# Varying an antibody Fv against 7,8-dihydroneopterin aldolase

The target is 7,8-dihydroneopterin aldolase, a folate biosynthesis enzyme, here from Chitinophagaceae. The site spans a short helix and the neighboring strands and loops.

Target sequence: MFVIQLNNLEFFAHHGIHEEERILGNSFIVNLSCSLKTYVDGVNKIEETVNYVSVYDIVKKRMAIPTPLLETVAKEIADEIAESDKRIQRIAVSIEKKGPPVAGMQGSVAVQYLKGF

Starting antibody Fv: VH: QVQLVQSGAEVKKPGASVKVSCKASGYTFTDSLMNWVRQATGQGLEWMGWMATKSGRIGYAQKFQGRVTMTRNTSISTAYMELSSLRSEDTAVYYCARFYWVETEGGVILKQVWGQGTTVTVSS VL: QSVLTQPPSVSAAPGQKVTISCSGSSSNIGSFFVYWYQQLPGTAPKLLIYSDDERASGIPDRFSGSKSGTSATLGITGLQTGDEADYYCGTYDTSLGFAGVFGGGTKLTVL

Here is the predicted structure of the unmutated complex.
Amino acid sequence: MFVIQLNNLEFFAHHGIHEEERILGNSFIVNLSCSLKTYVDGVNKIEETVNYVSVYDIVKKRMAIPTPLLETVAKEIADEIAESDKRIQRIAVSIEKKGPPVAGMQGSVAVQYLKGF
Amino acid sequence: QVQLVQSGAEVKKPGASVKVSCKASGYTFTDSLMNWVRQATGQGLEWMGWMATKSGRIGYAQKFQGRVTMTRNTSISTAYMELSSLRSEDTAVYYCARFYWVETEGGVILKQVWGQGTTVTVSS
Amino acid sequence: QSVLTQPPSVSAAPGQKVTISCSGSSSNIGSFFVYWYQQLPGTAPKLLIYSDDERASGIPDRFSGSKSGTSATLGITGLQTGDEADYYCGTYDTSLGFAGVFGGGTKLTVL
């Protein structure tokens, strides 16, 4: 079984339930992994593995659409990736908001969606 | 496009309050952020707070918490900033600035519109 | 006591290039877009750069912005005497839910 990971993908986006979040935006970090249903020892062809450029484009496109809840974004990213390559058995998507609008909070807030687990 | 016109200069005594108005012309309030920024003579810019103009949500700078009140009257497209318990160090030019995004064919662009400034002088 | 640190002044001759730095932290520059403003004497600030490196409408391409980690830079090439102004960096900070912050400003002199 291969697991393909896209790590520390950085996006500026306008996700959030509050008007100020949609205006000012925030920095987000996306991490995801895809597990393949099939394995071929000695895989040497690009069509026999996950096309991570296509996966990145799915993430990029969805992150560009302002959405109130990060849970929705994570789920829709996972669902679209699963639709794009039926060999994918499991998908984990994590979206981290670096500057949460919570007074006094230091650190970040993240959601994780697990598909096929 | 959108212009912001602020109320005229004010002279106040210590302990008084001042209310500065900021009227947007030719535009209705939408998803936007009205910022208030001040500048003492020969000094830098100082952020005071923002108001989300549609929802009315507010973020005040900690320095002004308890002394500043931001309000709006959407029917006349006017935002207000009131600063109470004035001191001589509150002598400054006060600006309003509206931040909003405009969709274009190739994406979105930021528009920032600044008012002309309102001079507030606090003297004994 | 500015959260963002700028040099107090810079100078260069007409036609030359100058850069203006803005030093912050992970809670501001590291998390939010940086904006740059020009302020001519007696006027309101004018937006030059938004989203770290995007020029505002009507701003010539001799103005540029960049960001690396927790530091941002405004670049001005082909200096003109009309560029003599105060320049501010600005951003937001995670404290108090998107608190705005400005640098202390940099006075540009064109000699």

The target's helix carries acidic Glu19, Glu20 and Glu21, then Arg22 and hydrophobic Ile23 and Leu24. Nearby lie Phe12, His14 and a loop running from Lys98 to Ser108.

Antibody residues are marked VH or VL and numbered sequentially along each chain; unmarked residues belong to the target. Each variant is made from and compared with the template, the best design so far. All structures and binding effects are model predictions, and experiments could show otherwise.

## 1. VL F32M

VL Phe32, in CDR-L1, only grazes Gly25, Asn26, Ser27 and Gly99. With methionine in its place, predicted binding is much stronger, and this variant becomes the template.

VL Met32 packs against Leu24. A flexible hydrophobic chain can probably reach the leucine where a rigid ring cannot.

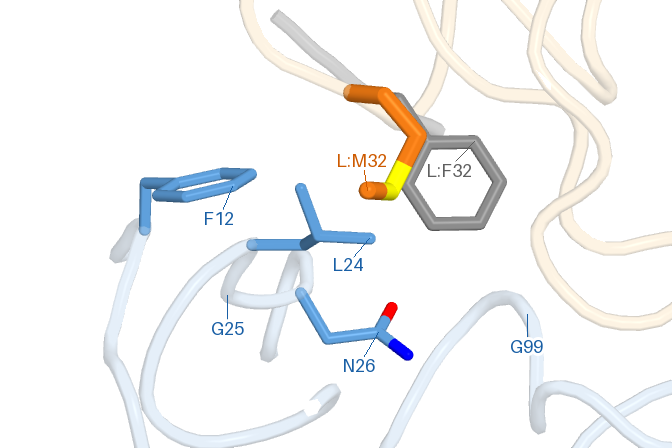
VL F32M, with the old side chain in gray, the new one in orange, and target residues Phe12, Leu24, Gly25, Asn26 and Gly99 in blue. Only one of the repeated predictions is pictured each time, with dashes for its possible hydrogen bonds; only those that persist from model to model count as bonds in the text.

## 2. VH R57V

VH Arg57, in CDR-H2, lies against His18 and Glu20, hydrogen-bonding to the first and forming a salt bridge with the second. Valine is predicted to destabilize the complex greatly, so arginine stays.

VH Val57 hardly reaches Glu20, and a hydrogen bond from the VH Ser32 backbone to Glu19 disappears. New contacts at VL Ser31 and VL Met32 do not compensate. This acidic patch appears to favor a long, positively charged partner.

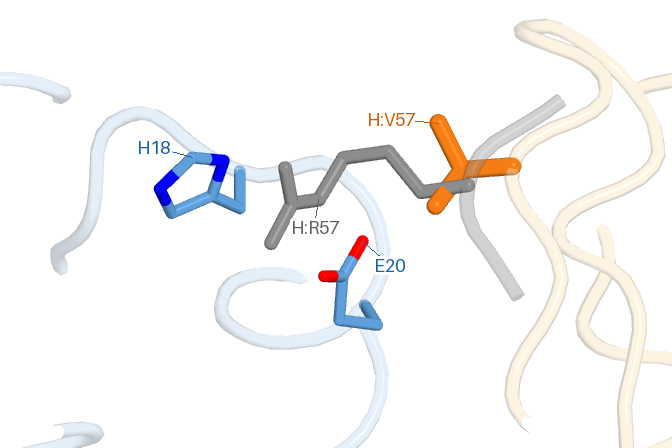
VH R57V beside target His18 and Glu20.

## 3. VH D31N/W50Y

In CDR-H1, VH Asp31 forms a salt bridge with Arg22 and touches Ile23 and the like-charged Glu19. In CDR-H2, VH Trp50 rests on Glu20. Predicted binding is weaker after the two changes, and neither is kept.

VH Tyr50 still meets Glu20, but VH Asn31 loses the salt bridge and only skims Glu19 and Ile23. Removing a charge may relieve one repulsion while giving up an attraction, although the smaller aromatic ring could also be responsible.

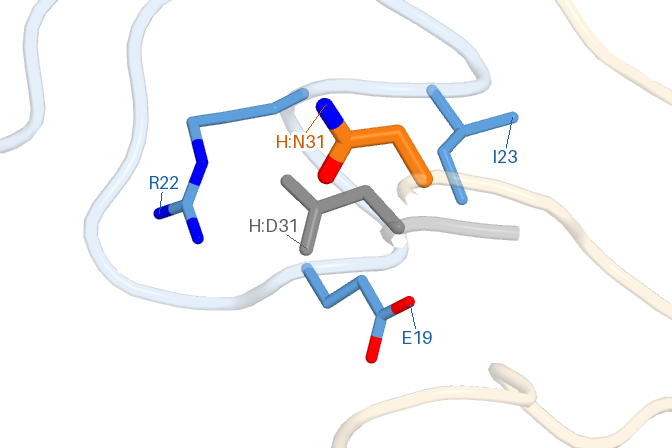
VH D31N with target Glu19, Arg22 and Ile23.

## 4. VH A52D/S55R

Both CDR-H2 residues face Glu19: VH Ala52 packs against it and VH Ser55 hydrogen-bonds to it. The pair of changes makes predicted binding much weaker, and the template stands.

The variant cannot be placed reliably on the target, so its contacts are unknown. Aspartate may repel Glu19, and arginine, despite its complementary charge, may be too large for the serine's space.

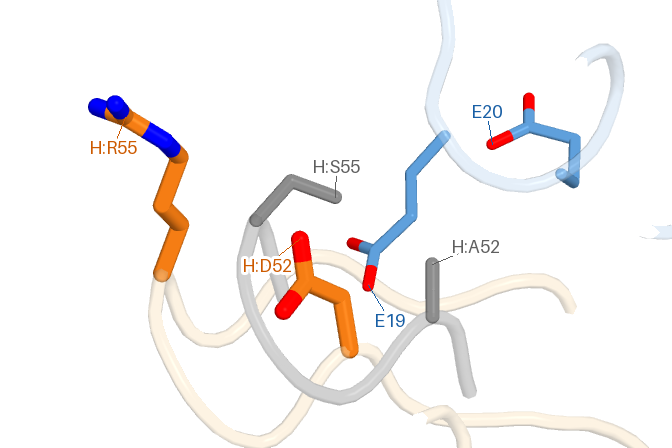
VH A52D/S55R laid onto the template's pose, near target Glu19 and Glu20.

## 5. VH D31S/VL Y92I

VH Asp31, the partner of Arg22, becomes serine, while VL Tyr92, which leans on Leu24 from CDR-L3, becomes isoleucine. This combination is predicted to destabilize the complex greatly and is set aside.

No dependable binding arrangement emerges. Loss of the salt bridge, loss of the aromatic cover on Leu24, or both could explain the result.

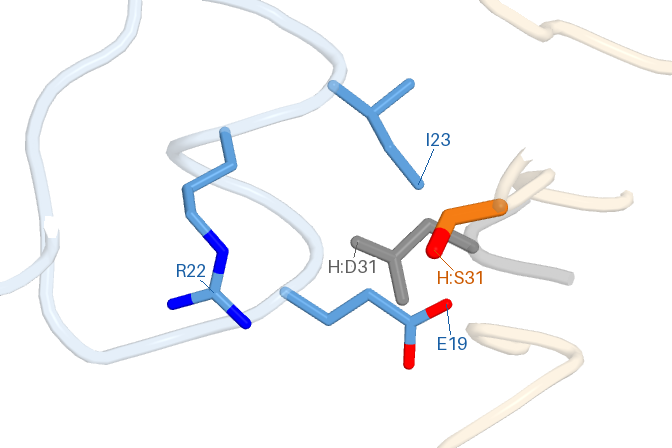
VH D31S near target Glu19, Arg22 and Ile23.

## 6. VH V108P

VH Val108 sits in CDR-H3 and has no consistent contact with the target. Proline leaves predicted binding about the same, and the template keeps valine.

VH Pro108 makes no lasting contact either. The loop seems to tolerate a more constrained backbone here without benefiting from it.

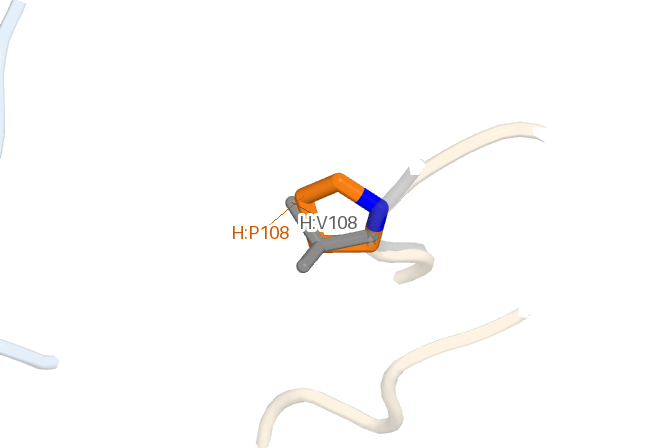
VH V108P, with no target residue close enough to draw.

## 7. VL L96T

VL Leu96, in CDR-L3, just brushes Ala103. Predicted binding is essentially unchanged with threonine, which is not carried forward.

The smaller, polar side chain gives up that marginal contact, suggesting that it contributes little.

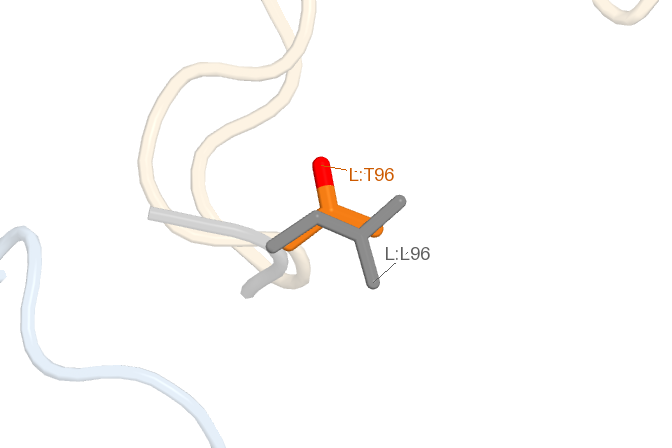
VL L96T, with no target residue within drawing range.

## 8. VH A52G/VL G97N

VH Ala52 sits against Glu19, while VL Gly97 in CDR-L3 lightly touches Pro101, Val102 and Ala103. Together the changes are predicted to destabilize the complex, so the template stays.

Without the methyl group, VH Gly52 scarcely meets Glu19, and VL Asn97 grazes only Pro101. Lost packing is a plausible cause, but adding or removing glycine also alters the shapes a loop can adopt.

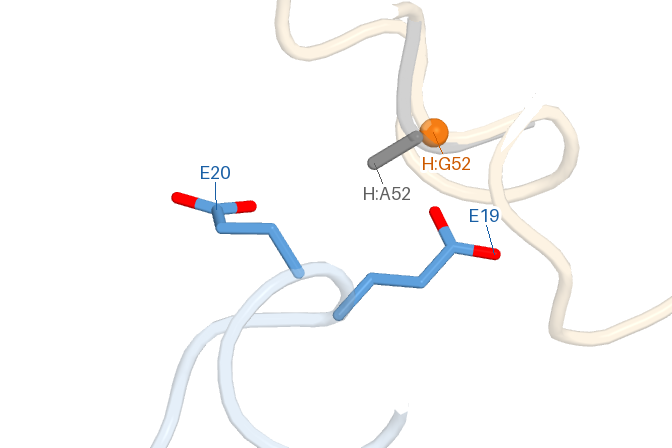
VH A52G next to target Glu19 and Glu20.

## 9. VH L33Q/VL F98A

VH Leu33, in CDR-H1, contacts Glu20, Ile23 and Leu24. VL Phe98, in CDR-L3, covers Glu20, Glu21, Leu24 and Pro101. With both replaced, predicted binding is far weaker, and the original residues remain.

The variant has no trustworthy pose. Making one side chain polar and truncating the other probably strips hydrophobic packing from the helix, though their separate costs are unknown.

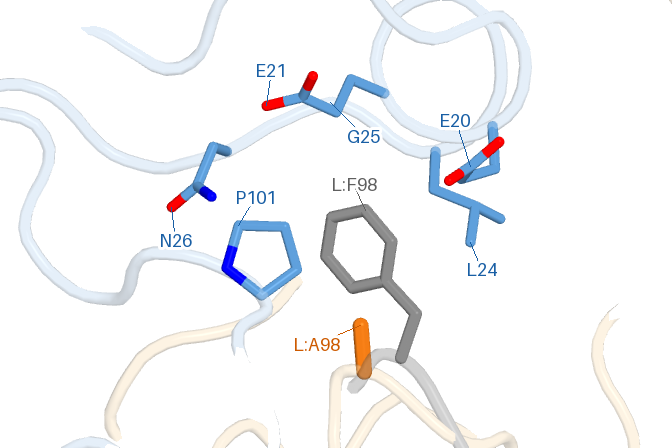
VL F98A laid onto the template's pose, among target residues including Glu20, Glu21, Leu24 and Pro101.

## 10. VH F99E

VH Phe99, in CDR-H3, makes only glancing contact with Ile23. Glutamate is predicted to stabilize the complex and joins VL F32M in the template.

VH Glu99 and VH Leu110 now pack against Leu24, VH Val108 meets His14, and VL Ser25 hydrogen-bonds to Gln106. Meanwhile, VH Asp31 and VH Ser32 lose contacts with Glu19, and VH Trp101 loses its hydrogen bond to the Ile23 backbone. The glutamate forms no salt bridge with the target, so the gain may reflect a resettling of the interface. The contacts do not explain why an acid suits this position.

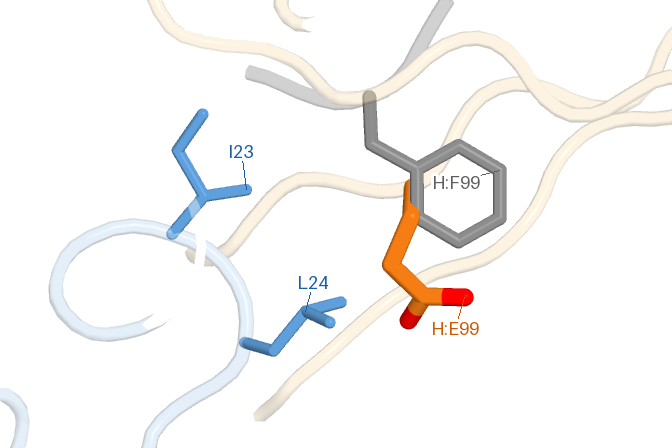
VH F99E beside target Ile23 and Leu24.

## 11. VH L110M/VL G30W

VH Leu110, in CDR-H3, touches Leu24, and the backbone of VL Gly30, in CDR-L1, hydrogen-bonds to Lys98. This variant has stronger predicted binding, and both changes enter the template.

VH Met110 keeps Leu24 and also reaches Phe12 and His14. VL Trp30 trades the hydrogen bond for packing against Lys98 and Ser108. Each covers more target surface, so either or both may supply the gain.

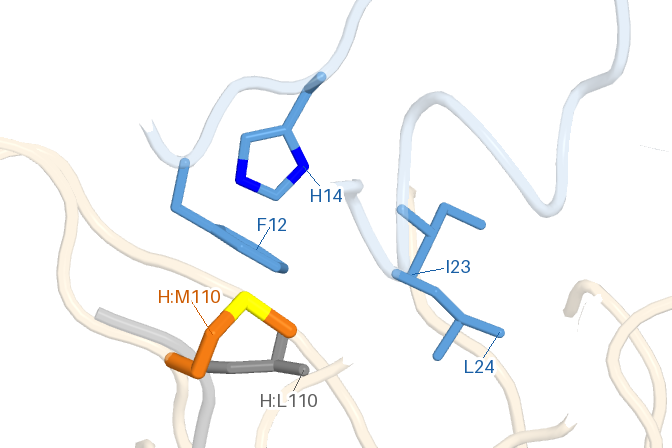
VH L110M with target Phe12, His14, Ile23 and Leu24.

## 12. VL Y92I

VL Tyr92 still rests on Leu24 and is now changed alone. Predicted binding is much weaker with isoleucine, so tyrosine stays.

As in variant 5, no reliable pose results, and this change could have been enough to cause that earlier loss. Hydrophobicity alone seems insufficient: a short, branched side chain probably lacks the ring's reach and flat face.

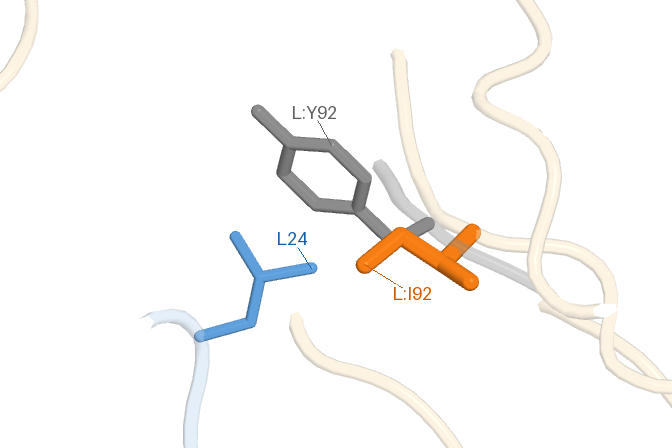
VL Y92I laid onto the template's pose, beside target Leu24.

## 13. VL S27H/F33A

In CDR-L1, VL Ser27 hydrogen-bonds to Gln106 and VL Phe33 lies against Phe12. Replacing both is predicted to destabilize the complex, and the template is unchanged.

VL His27 packs against Pro100 and hydrogen-bonds to the backbones of Pro100 and Met105. However, VL Ala33 hardly reaches Phe12, and VL Ser25 and VL Ser26 lose their bonds to Gln106. The losses apparently outweigh the new contacts.

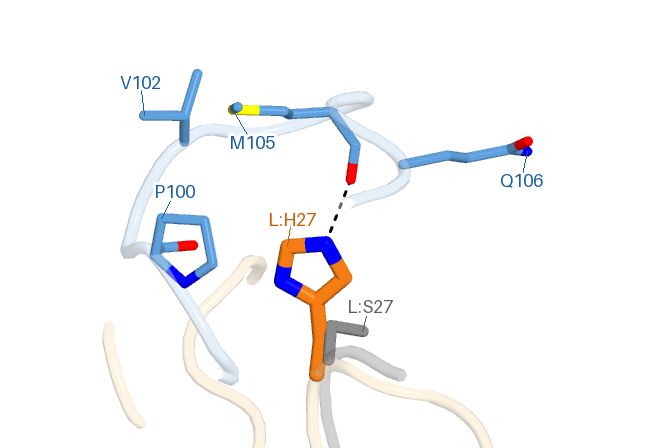
VL S27H near target Pro100, Val102, Met105 and Gln106.

## 14. VL S26F/T94W

VL Ser26, in CDR-L1, hydrogen-bonds to Gln106 and the Gly107 backbone. VL Thr94, in CDR-L3, touches Gly99 and bonds to its backbone. With aromatic residues at both positions, predicted binding is far weaker, and neither change is kept.

VL Trp94 packs against Gly99 and Pro100 but lacks the hydrogen bond, while VL Phe26 finds no consistent contact. VL Ser25 and VL Ser27 also lose their bonds to Gln106. Added bulk probably cannot replace this polar network.

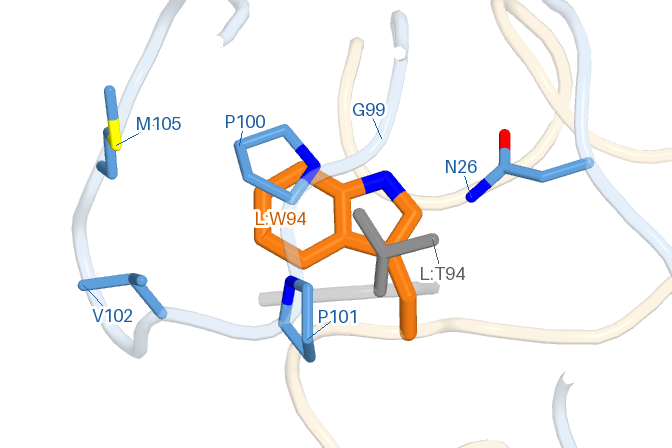
VL T94W among target residues including Gly99, Pro100 and Pro101.

## What this target wants from a binder

The best design is variant 11, carrying VH F99E/L110M and VL G30W/F32M. Its interface is modelled with confidence, and its predicted binding is much stronger than that of the starting Fv.

Final sequence: VH: QVQLVQSGAEVKKPGASVKVSCKASGYTFTDSLMNWVRQATGQGLEWMGWMATKSGRIGYAQKFQGRVTMTRNTSISTAYMELSSLRSEDTAVYYCAREYWVETEGGVIMKQVWGQGTTVTVSS VL: QSVLTQPPSVSAAPGQKVTISCSGSSSNIWSMFVYWYQQLPGTAPKLLIYSDDERASGIPDRFSGSKSGTSATLGITGLQTGDEADYYCGTYDTSLGFAGVFGGGTKLTVL

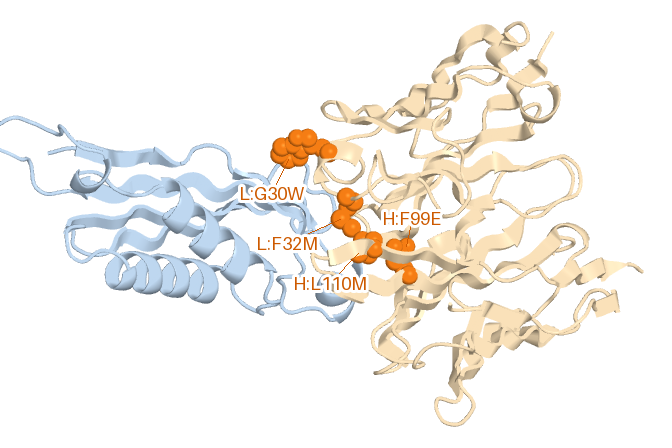
The whole final complex, with the target in pale blue, the Fv in pale orange and side chains that differ from the start as orange spheres.

The predictions favor a largely hydrophobic enclosure around Leu24, formed by VH Leu33, VH Met110, VL Met32, VL Tyr92 and VL Phe98, with VH Glu99 alongside. Single changes support methionine over phenylalanine at VL 32, tyrosine over isoleucine at VL 92, and glutamate over phenylalanine at VH 99. VL Phe33 and VH Trp101 extend aromatic packing to Phe12 and His14.

At the acidic end of the helix, the predictions favor VH Arg57 opposite Glu20. Paired changes suggest, less firmly, keeping small VH Ala52 and VH Ser55 beside Glu19. Along the target's long loop they point to small hydrogen-bonding residues at VL 25 to 27 and VL 94, with room for tryptophan at VL 30.

The modelled results argue against removing the Glu20 salt bridge, shrinking well-packed aromatic residues, or crowding the polar contacts with bulky side chains.